Nanobody design against a Streptomyces carrier domain-containing protein

Target, a carrier domain-containing protein from Streptomyces: MNSRDDITAVVHDTLNEILKDAEFDPVSFTGAERITDIGFTSLLLARLIIQLEAALGADPFEERYVVSDIRTVDELIDAYRQTLQASAVG

Starting nanobody, numbered sequentially like the target: QVQLVESGGGLVQAGGSLRLSCAVSGRTSSIFAVGWFRQAPGKEREFVATILWSFGGTLYADSVKGRFTISRDTAKNMVFLQMNSLKIEDTALYYCAVITPDDIIKLRREEYYDYWGQGTQVTVSS

Folding the sequences together gives this model.
């Protein structure tokens, strides 16, 4: 997991995997989309976070971030990116 | 408190087209999605299509996929259902309905929709 583009691809693919299970067509995300406007609340948000942790090997919501402060797709990507960068330095 | 008024129903020949409109008023800031449902005589009401209000993502019943298109105009608080290649089986009373903030997994199930219009009749003849 080396770049913001790699993290972006994982986040977009995970979102589209969950959307596909809900029978939506795949989406070309810009990053400005609000997670709640996509309908990722409660159970789906928890599923998204679990899948991203498995795919990326990081948990930004353990200490660094509060989930309610993350509003957009880009903010989610940046939370994982910064968490992975902090781990790599240490 | 959301109010919904459907319009655009009528009589059309099989293979023809109709465009339904749903005017949404009241507390529109609470809208998560606007959907269309239909009920044929003697049948249960069934899901047709829904659109996420802010996001614009769309979901269709398999029976209408490729023939119907849902769209919205958030500036005018309008939702539309363009119905093409109409079949006799599409004859029904068509309702629009609003669901307030929720997960996308609930969009096909009428019991989660909080506000409903009175319906507009679509009749497809041979």
């Amino acid at each position: 997991m080396n770049s913001r583009d790699d993290i972006t691809a994982v986040v977009h693919d995970t979102l589209n995997e969950i959307l596909k299970d809900a029978e939506f067509d795949p989406v070309s995300f810009t990053g400005a989309e609000r997670i709640t406007d996509i309908g990722f609340t409660s159970l789906l948000l928890a599923r998204l976070i679990i899948q991203l942790e498995a795919a990326l090997g990081a948990d930004p919501f353990e200490e660094r971030y509060v989930v309610s402060d993350i509003r957009t797709v880009d903010e989610l990507i940046d939370a994982y990116r910064q968490t992975l960068q902090a781990s790599a330095v240490g | 408190q959301v109010q919904l008024v459907e319009s655009g129903g009528g009589l059309v020949q099989a293979g023809g087209s109709l465009r339904l409109s749903c005017a949404v008023s009241g507390r529109t800031s609470s809208i998560f999605a606007v959907g269309w449902f239909r009920q044929a005589p003697g049948k249960e009401r069934e899901f047709v299509a829904t659109i996420l209000w802010s996001f614009g993502g769309t979901l269709y019943a398999d029976s209408v996929k490729g023939r119907f298109t849902i769209s919205r105009d958030t500036a005018k608080n309008m939702v539309f259902l363009q119905m093409n290649s109409l079949k006799i089986e599409d004859t029904a009373l068509y309702y629009c309905a609003v669901i307030t903030p929720d997960d996308i997994i609930k969009l096909r199930r009428e019991e989660y929709y909080d506000y409903w219009g009175q319906g507009t009749q679509v009749t497809v003849s041979s």

Every structure and binding outcome here is a computational prediction, and none comes from an assay.

Q: What does F55I/L59G/D102Q/L107V do to the starting nanobody?

A: The mutant ranks better and becomes the parent sequence. In CDR2, I55 keeps target I38 and trades V27 for F29 and E33, while G59 gives up leucine's contact with target E23 and F24. In CDR3, Q102 only grazes target T41, and V107 adds backbone hydrogen bonds to target A22 and E23. The nanobody repositions, bringing its F32 and T50 against target F24 and ending a like-charge encounter between its D62 and target E23. No single swap can take the credit.

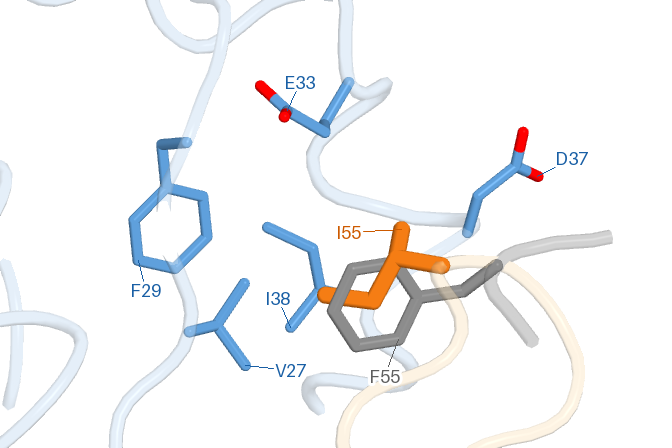
F55I, with the old side chain gray, the new one orange, and target V27, F29, E33, D37 and I38 blue. Here and below, any dashes link polar atoms that lie close in one sampled model; a bond that most other predictions lack is treated as absent in the text.

Q: How does S54I/G57E/T58S/K106S fare?

A: It ranks far worse, with no reliable placement on the target. In the parent sequence, S54, T58 and K106 hydrogen-bond to the backbone of target D37, D25 and D21, respectively. Isoleucine lacks serine's hydroxyl, and E57 brings negative charge toward an acidic surface, so either could contribute.

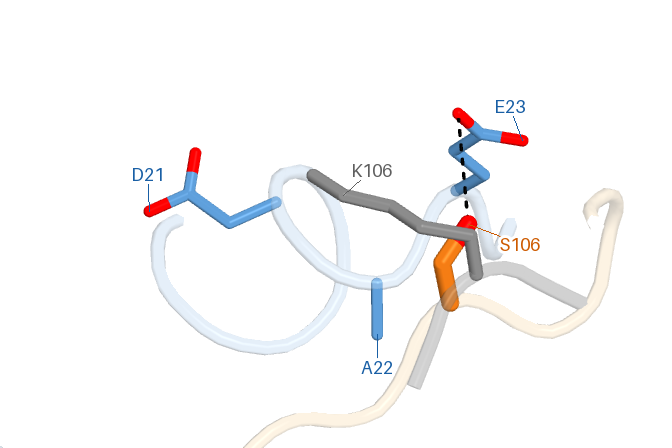
K106S beside target D21, A22 and E23.

Q: And S54N/G59Y?

A: The modelled interaction gets much weaker, and its geometry becomes uncertain. Both swaps enlarge small CDR2 residues, S54 against target D37 and G59 near target D25, so crowding is plausible.

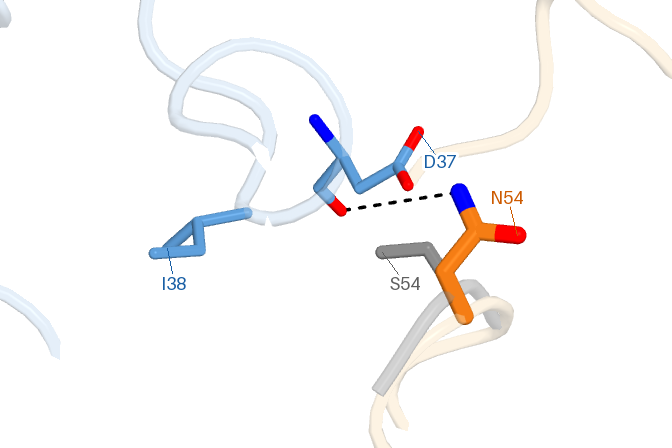
S54N beside target D37 and I38.

Q: What comes of L52Y/R109K?

A: This pair underperforms in silico and yields no dependable complex. Binder L52 rests against target F24, whereas R109 only brushes target E23. A bulky tyrosine at the hydrophobic contact seems the likelier cause, though it is not tested alone.

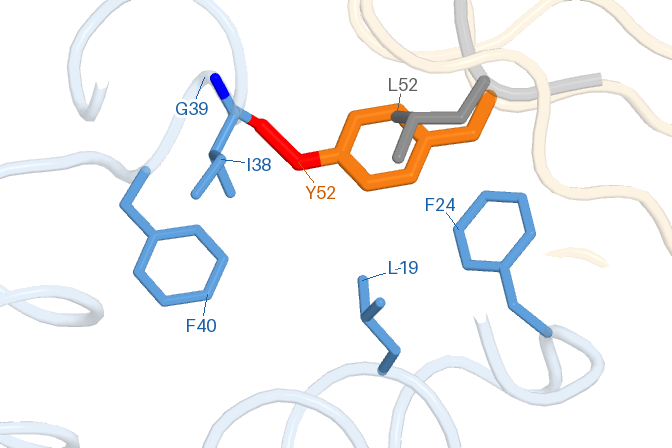
L52Y beside target L19, F24, I38, G39 and F40.

Q: What happens with G57L alone?

A: The mutant ranks far worse and cannot be placed with confidence. Binder G57 lies at the margin of target F24 and V27. Those hydrophobic neighbours might seem to suit leucine, but CDR2 may depend on the backbone shapes that glycine allows.

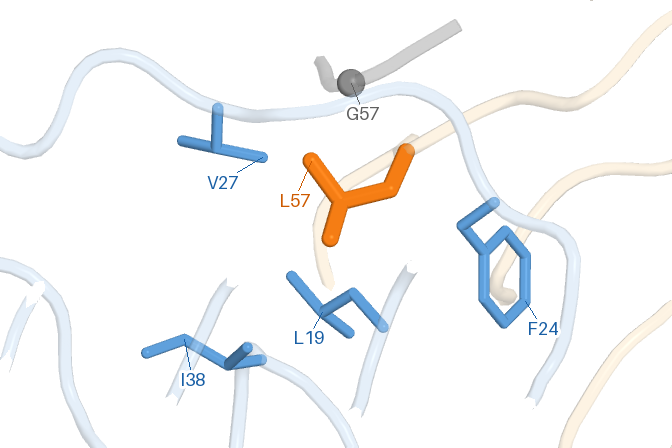
G57L beside target L19, F24, V27 and I38.

Q: Does F32Y, in CDR1, change anything?

A: The ranking stays about level, and the swap is not kept. Tyrosine retains the ring contacts with target F24 and G39 and adds a hydrogen bond to the backbone of target I38. Binder D103 meanwhile loses target L43, which may offset that gain.

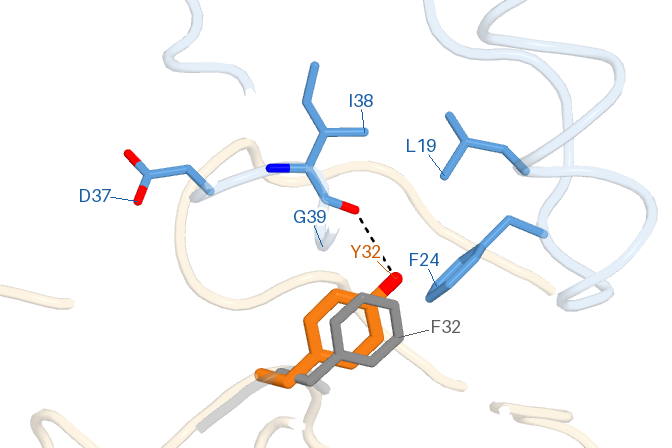
F32Y beside target L19, F24, D37, I38 and G39.

Q: Where does I51L/S54T/I55L/R108F land?

A: It ranks worse. Binder L51 has no consistent contact, T54 loses serine's hydrogen bond to target D37, and L55 trades target E33 for V27. F108 lies against target A22, E23 and F24 but lacks arginine's hydrogen bonds to E23. As the nanobody moves, its I104 gains target F24 and G39, while its K106 releases target D21. The lost polar contacts may outweigh the new packing.

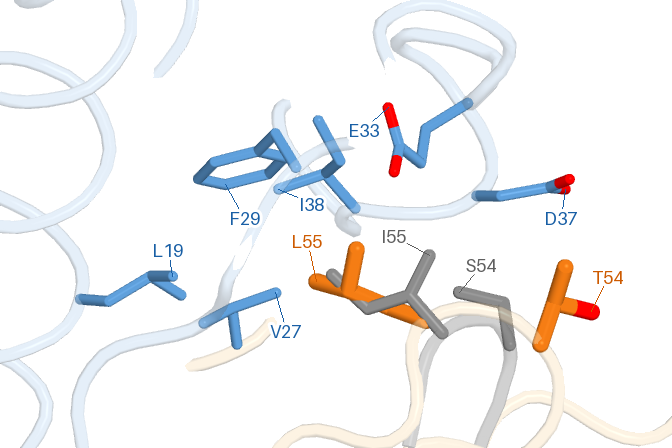
I55L and S54T beside target L19, V27, F29, E33, D37 and I38.

Q: What about L52P/S54G?

A: The modelled interaction gets weaker. Binder P52 still meets target F24, but G54 loses the hydrogen bond and close fit to target D37. The backbone bond between binder T58 and target D25 also disappears, suggesting that proline and glycine together disturb CDR2.

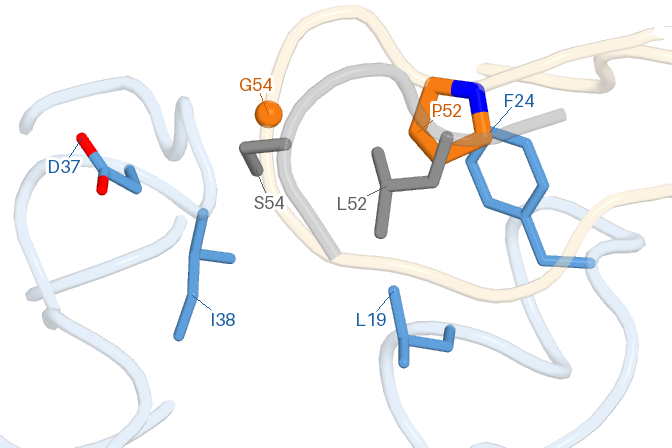
S54G and L52P beside target L19, F24, D37 and I38.

Q: What is the effect of Q102H?

A: It performs much like the parent sequence, which is retained. Both side chains only skim target T41, so little seems to be at stake, and a new contact between binder I55 and target D37 brings no clear benefit.

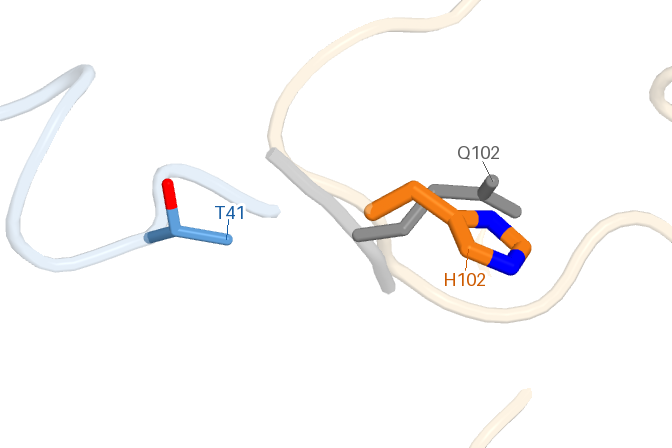
Q102H beside target T41.

Q: How does K106R compare?

A: It ranks about the same and is set aside. Arginine reproduces lysine's hydrogen bond to the backbone of target D21 and its contact with target E23. Either long, positive side chain appears to suit this acidic stretch.

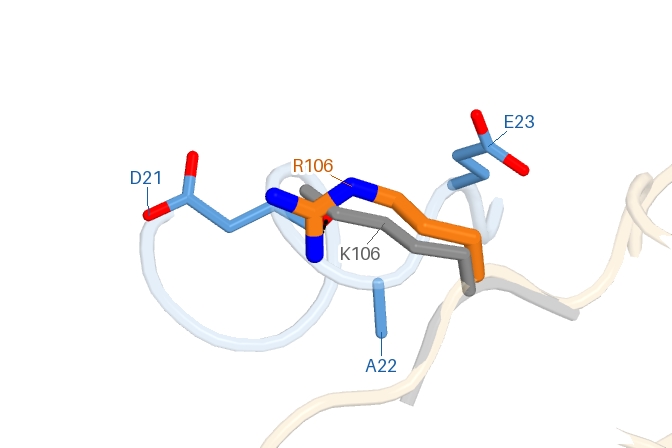
K106R beside target D21, A22 and E23.

Q: What does G57W do?

A: It underperforms in silico. Where glycine made little contact, tryptophan spreads across target L19, V27, F29, E33 and I38. Binder K65 gains a salt bridge to target D25, while binder I55 loses target E33. The broader contact does not explain the decline, but as with leucine, giving up glycine may strain the loop.

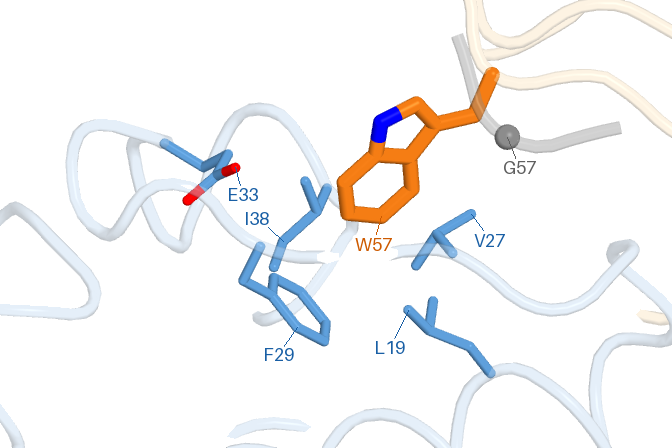
G57W beside target L19, V27, F29, E33 and I38.

Q: How does T50L/I55Y/I105K/V107N turn out?

A: It ranks far worse, leaving no trustworthy arrangement to inspect. Binder T50 and V107 had flanked target F24, I55 had met target F29, E33 and I38, and I105 had been peripheral. Added bulk in CDR2 or added polarity in CDR3 could be responsible.

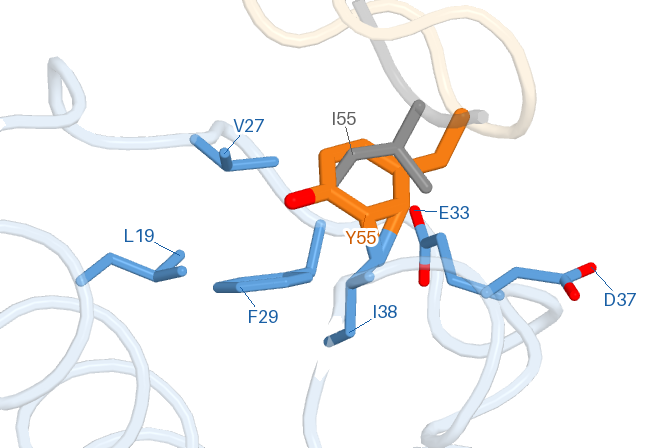
I55Y beside target L19, V27, F29, E33, D37 and I38.

Q: And I55V/R108K?

A: The modelled interaction weakens. The shorter V55 keeps target E33 but no longer reaches F29 or I38. K108 stays against target E23, yet loses arginine's hydrogen bond to that residue's backbone. Even conservative swaps can shed useful contacts, though either may be the cause here.

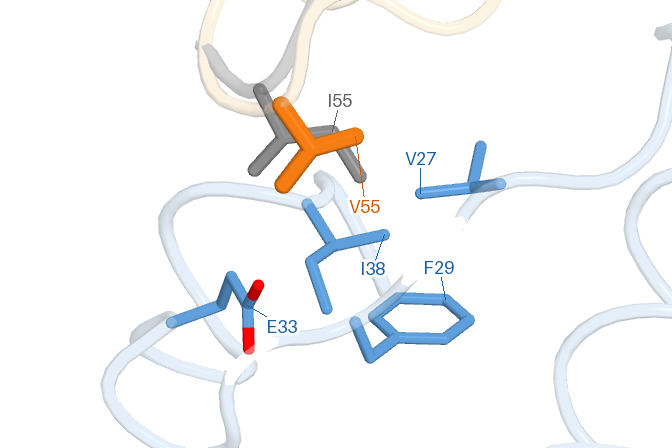
I55V beside target V27, F29, E33 and I38.

Q: What follows from I55F/G59L/I104L/V107L?

A: The mutant ranks far worse, and its position on the target is unresolved. It restores the starting residues at 55, 59 and 107 and alters I104, which has no stable contact in this parent sequence. The larger side chains may not fit the arrangement in which binder V107 bonds to target A22 and E23.

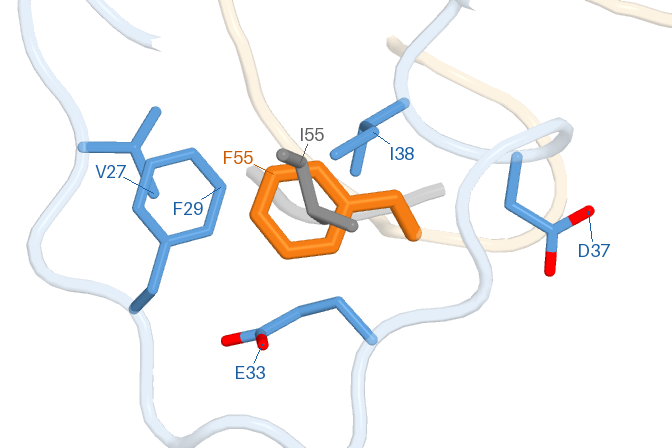
I55F beside target V27, F29, E33, D37 and I38.

Q: What does G59F do by itself?

A: It underperforms badly in silico, with no convincing docked structure. Binder G59 only just reaches target D25. Together with the mutants carrying tyrosine or leucine here, this suggests that the close approach of CDR2 leaves little room for bulk.

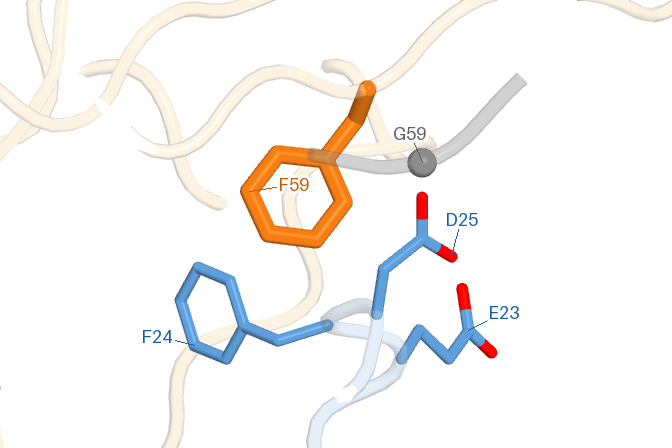
G59F beside target E23, F24 and D25.

Q: What is the result of I105E?

A: The modelled interaction gets much stronger, and this mutant becomes the parent sequence. Isoleucine only grazed target D21 and A22, whereas glutamate lies against target L44. The nanobody resettles: its F32 leaves target F24 for D37 and I38, and its S54 bonds to the side chain of D37 instead of the backbone. No salt bridge appears for E105, so the gain may come from the new orientation.

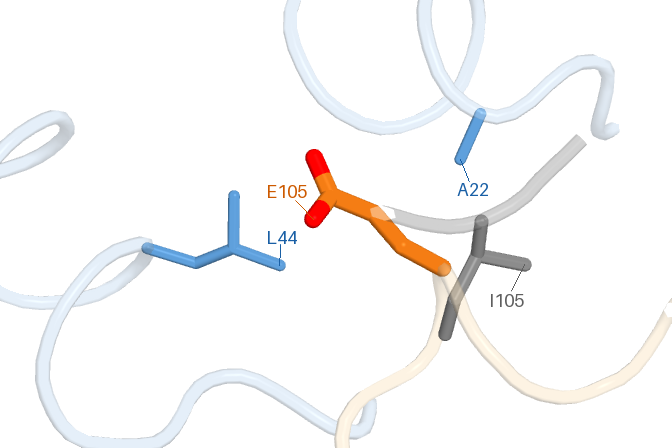
I105E beside target A22 and L44.

Q: How does F32L/L52Y/G57L/E105V fare?

A: It ranks far worse, with no credible complex predicted. It removes the binder's ring against target D37, I38 and G39, enlarges the residue at target F24, and replaces the glutamate at target L44. G57L was damaging alone earlier, but each swap's share here is unknown.

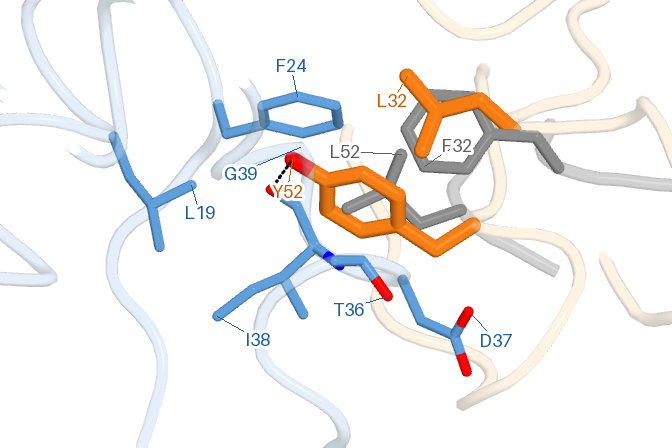
L52Y and F32L beside target L19, F24, T36, D37, I38 and G39.

Q: What does G57W do in the parent sequence that carries E105?

A: It again ranks worse. Tryptophan covers target L19, V27, F29 and I38, but binder T58 loses its backbone and side-chain hydrogen bonds to target D25, and binder F32 loses target D37. This fits the idea that glycine helps CDR2 keep its shape.

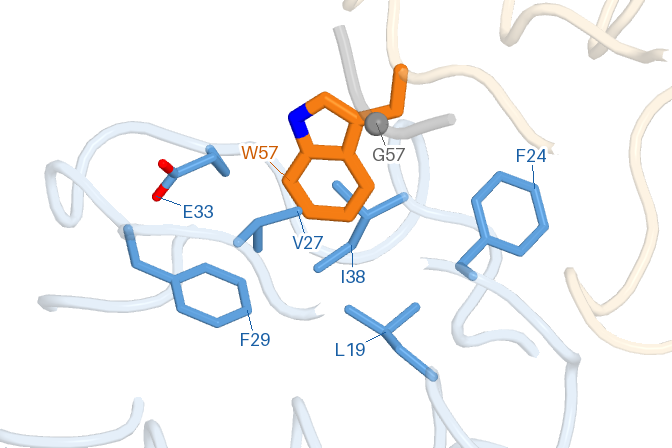
G57W beside target L19, F24, V27, F29, E33 and I38.

Q: What about F32Y/P101G?

A: The pair outperforms the parent sequence in silico and is kept. Binder Y32 hydrogen-bonds to the backbone of target I38, though it gives up D37. Neither proline nor glycine at 101 makes lasting contact, but neighbouring Q102 now meets target T36 and bonds to D37, while binder D103 loses its bond to target T41. Glycine may free CDR3 to adjust. F32Y alone was neutral in an earlier parent sequence, so neither swap can be credited separately.

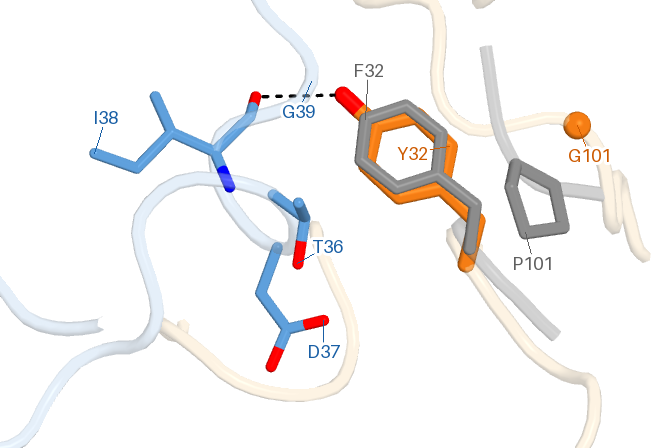
F32Y and P101G beside target T36, D37, I38 and G39.

That mutant is the best overall. It carries F32Y/F55I/L59G/P101G/D102Q/I105E/L107V, ranks far better than the starting nanobody, and has a confidently predicted interface.

Final nanobody: QVQLVESGGGLVQAGGSLRLSCAVSGRTSSIYAVGWFRQAPGKEREFVATILWSIGGTGYADSVKGRFTISRDTAKNMVFLQMNSLKIEDTALYYCAVITGQDIEKVRREEYYDYWGQGTQVTVSS

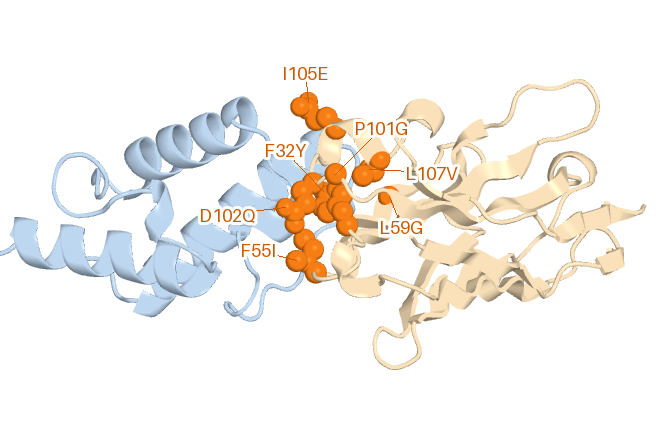
The final complex, with the target pale blue, the binder pale orange, and side chains that differ from the start as orange spheres.

For this target, the predictions favor surrounding its F24 with modest aliphatic side chains and threonine, supplied by binder T50, L52, I104 and V107. Along target T36 to G39, they favor an aromatic ring at binder 32, small polar S54, isoleucine at 55, and hydrogen bonds from Q102 and the I104 backbone. Binder T58 bonds to target D25, and R108 forms a salt bridge with target E23. Glutamate at binder 105, beside target L44, gives the clearest predicted gain from a single swap.

The predictions also favor keeping glycine at binder 57 and 59 and avoiding bulk there, even when it adds contacts. Replacing L52, S54 or R108 looks risky, although those swaps appear only in combinations. Conservative changes at 102 and 106 made little predicted difference in the parent sequence where they were tried.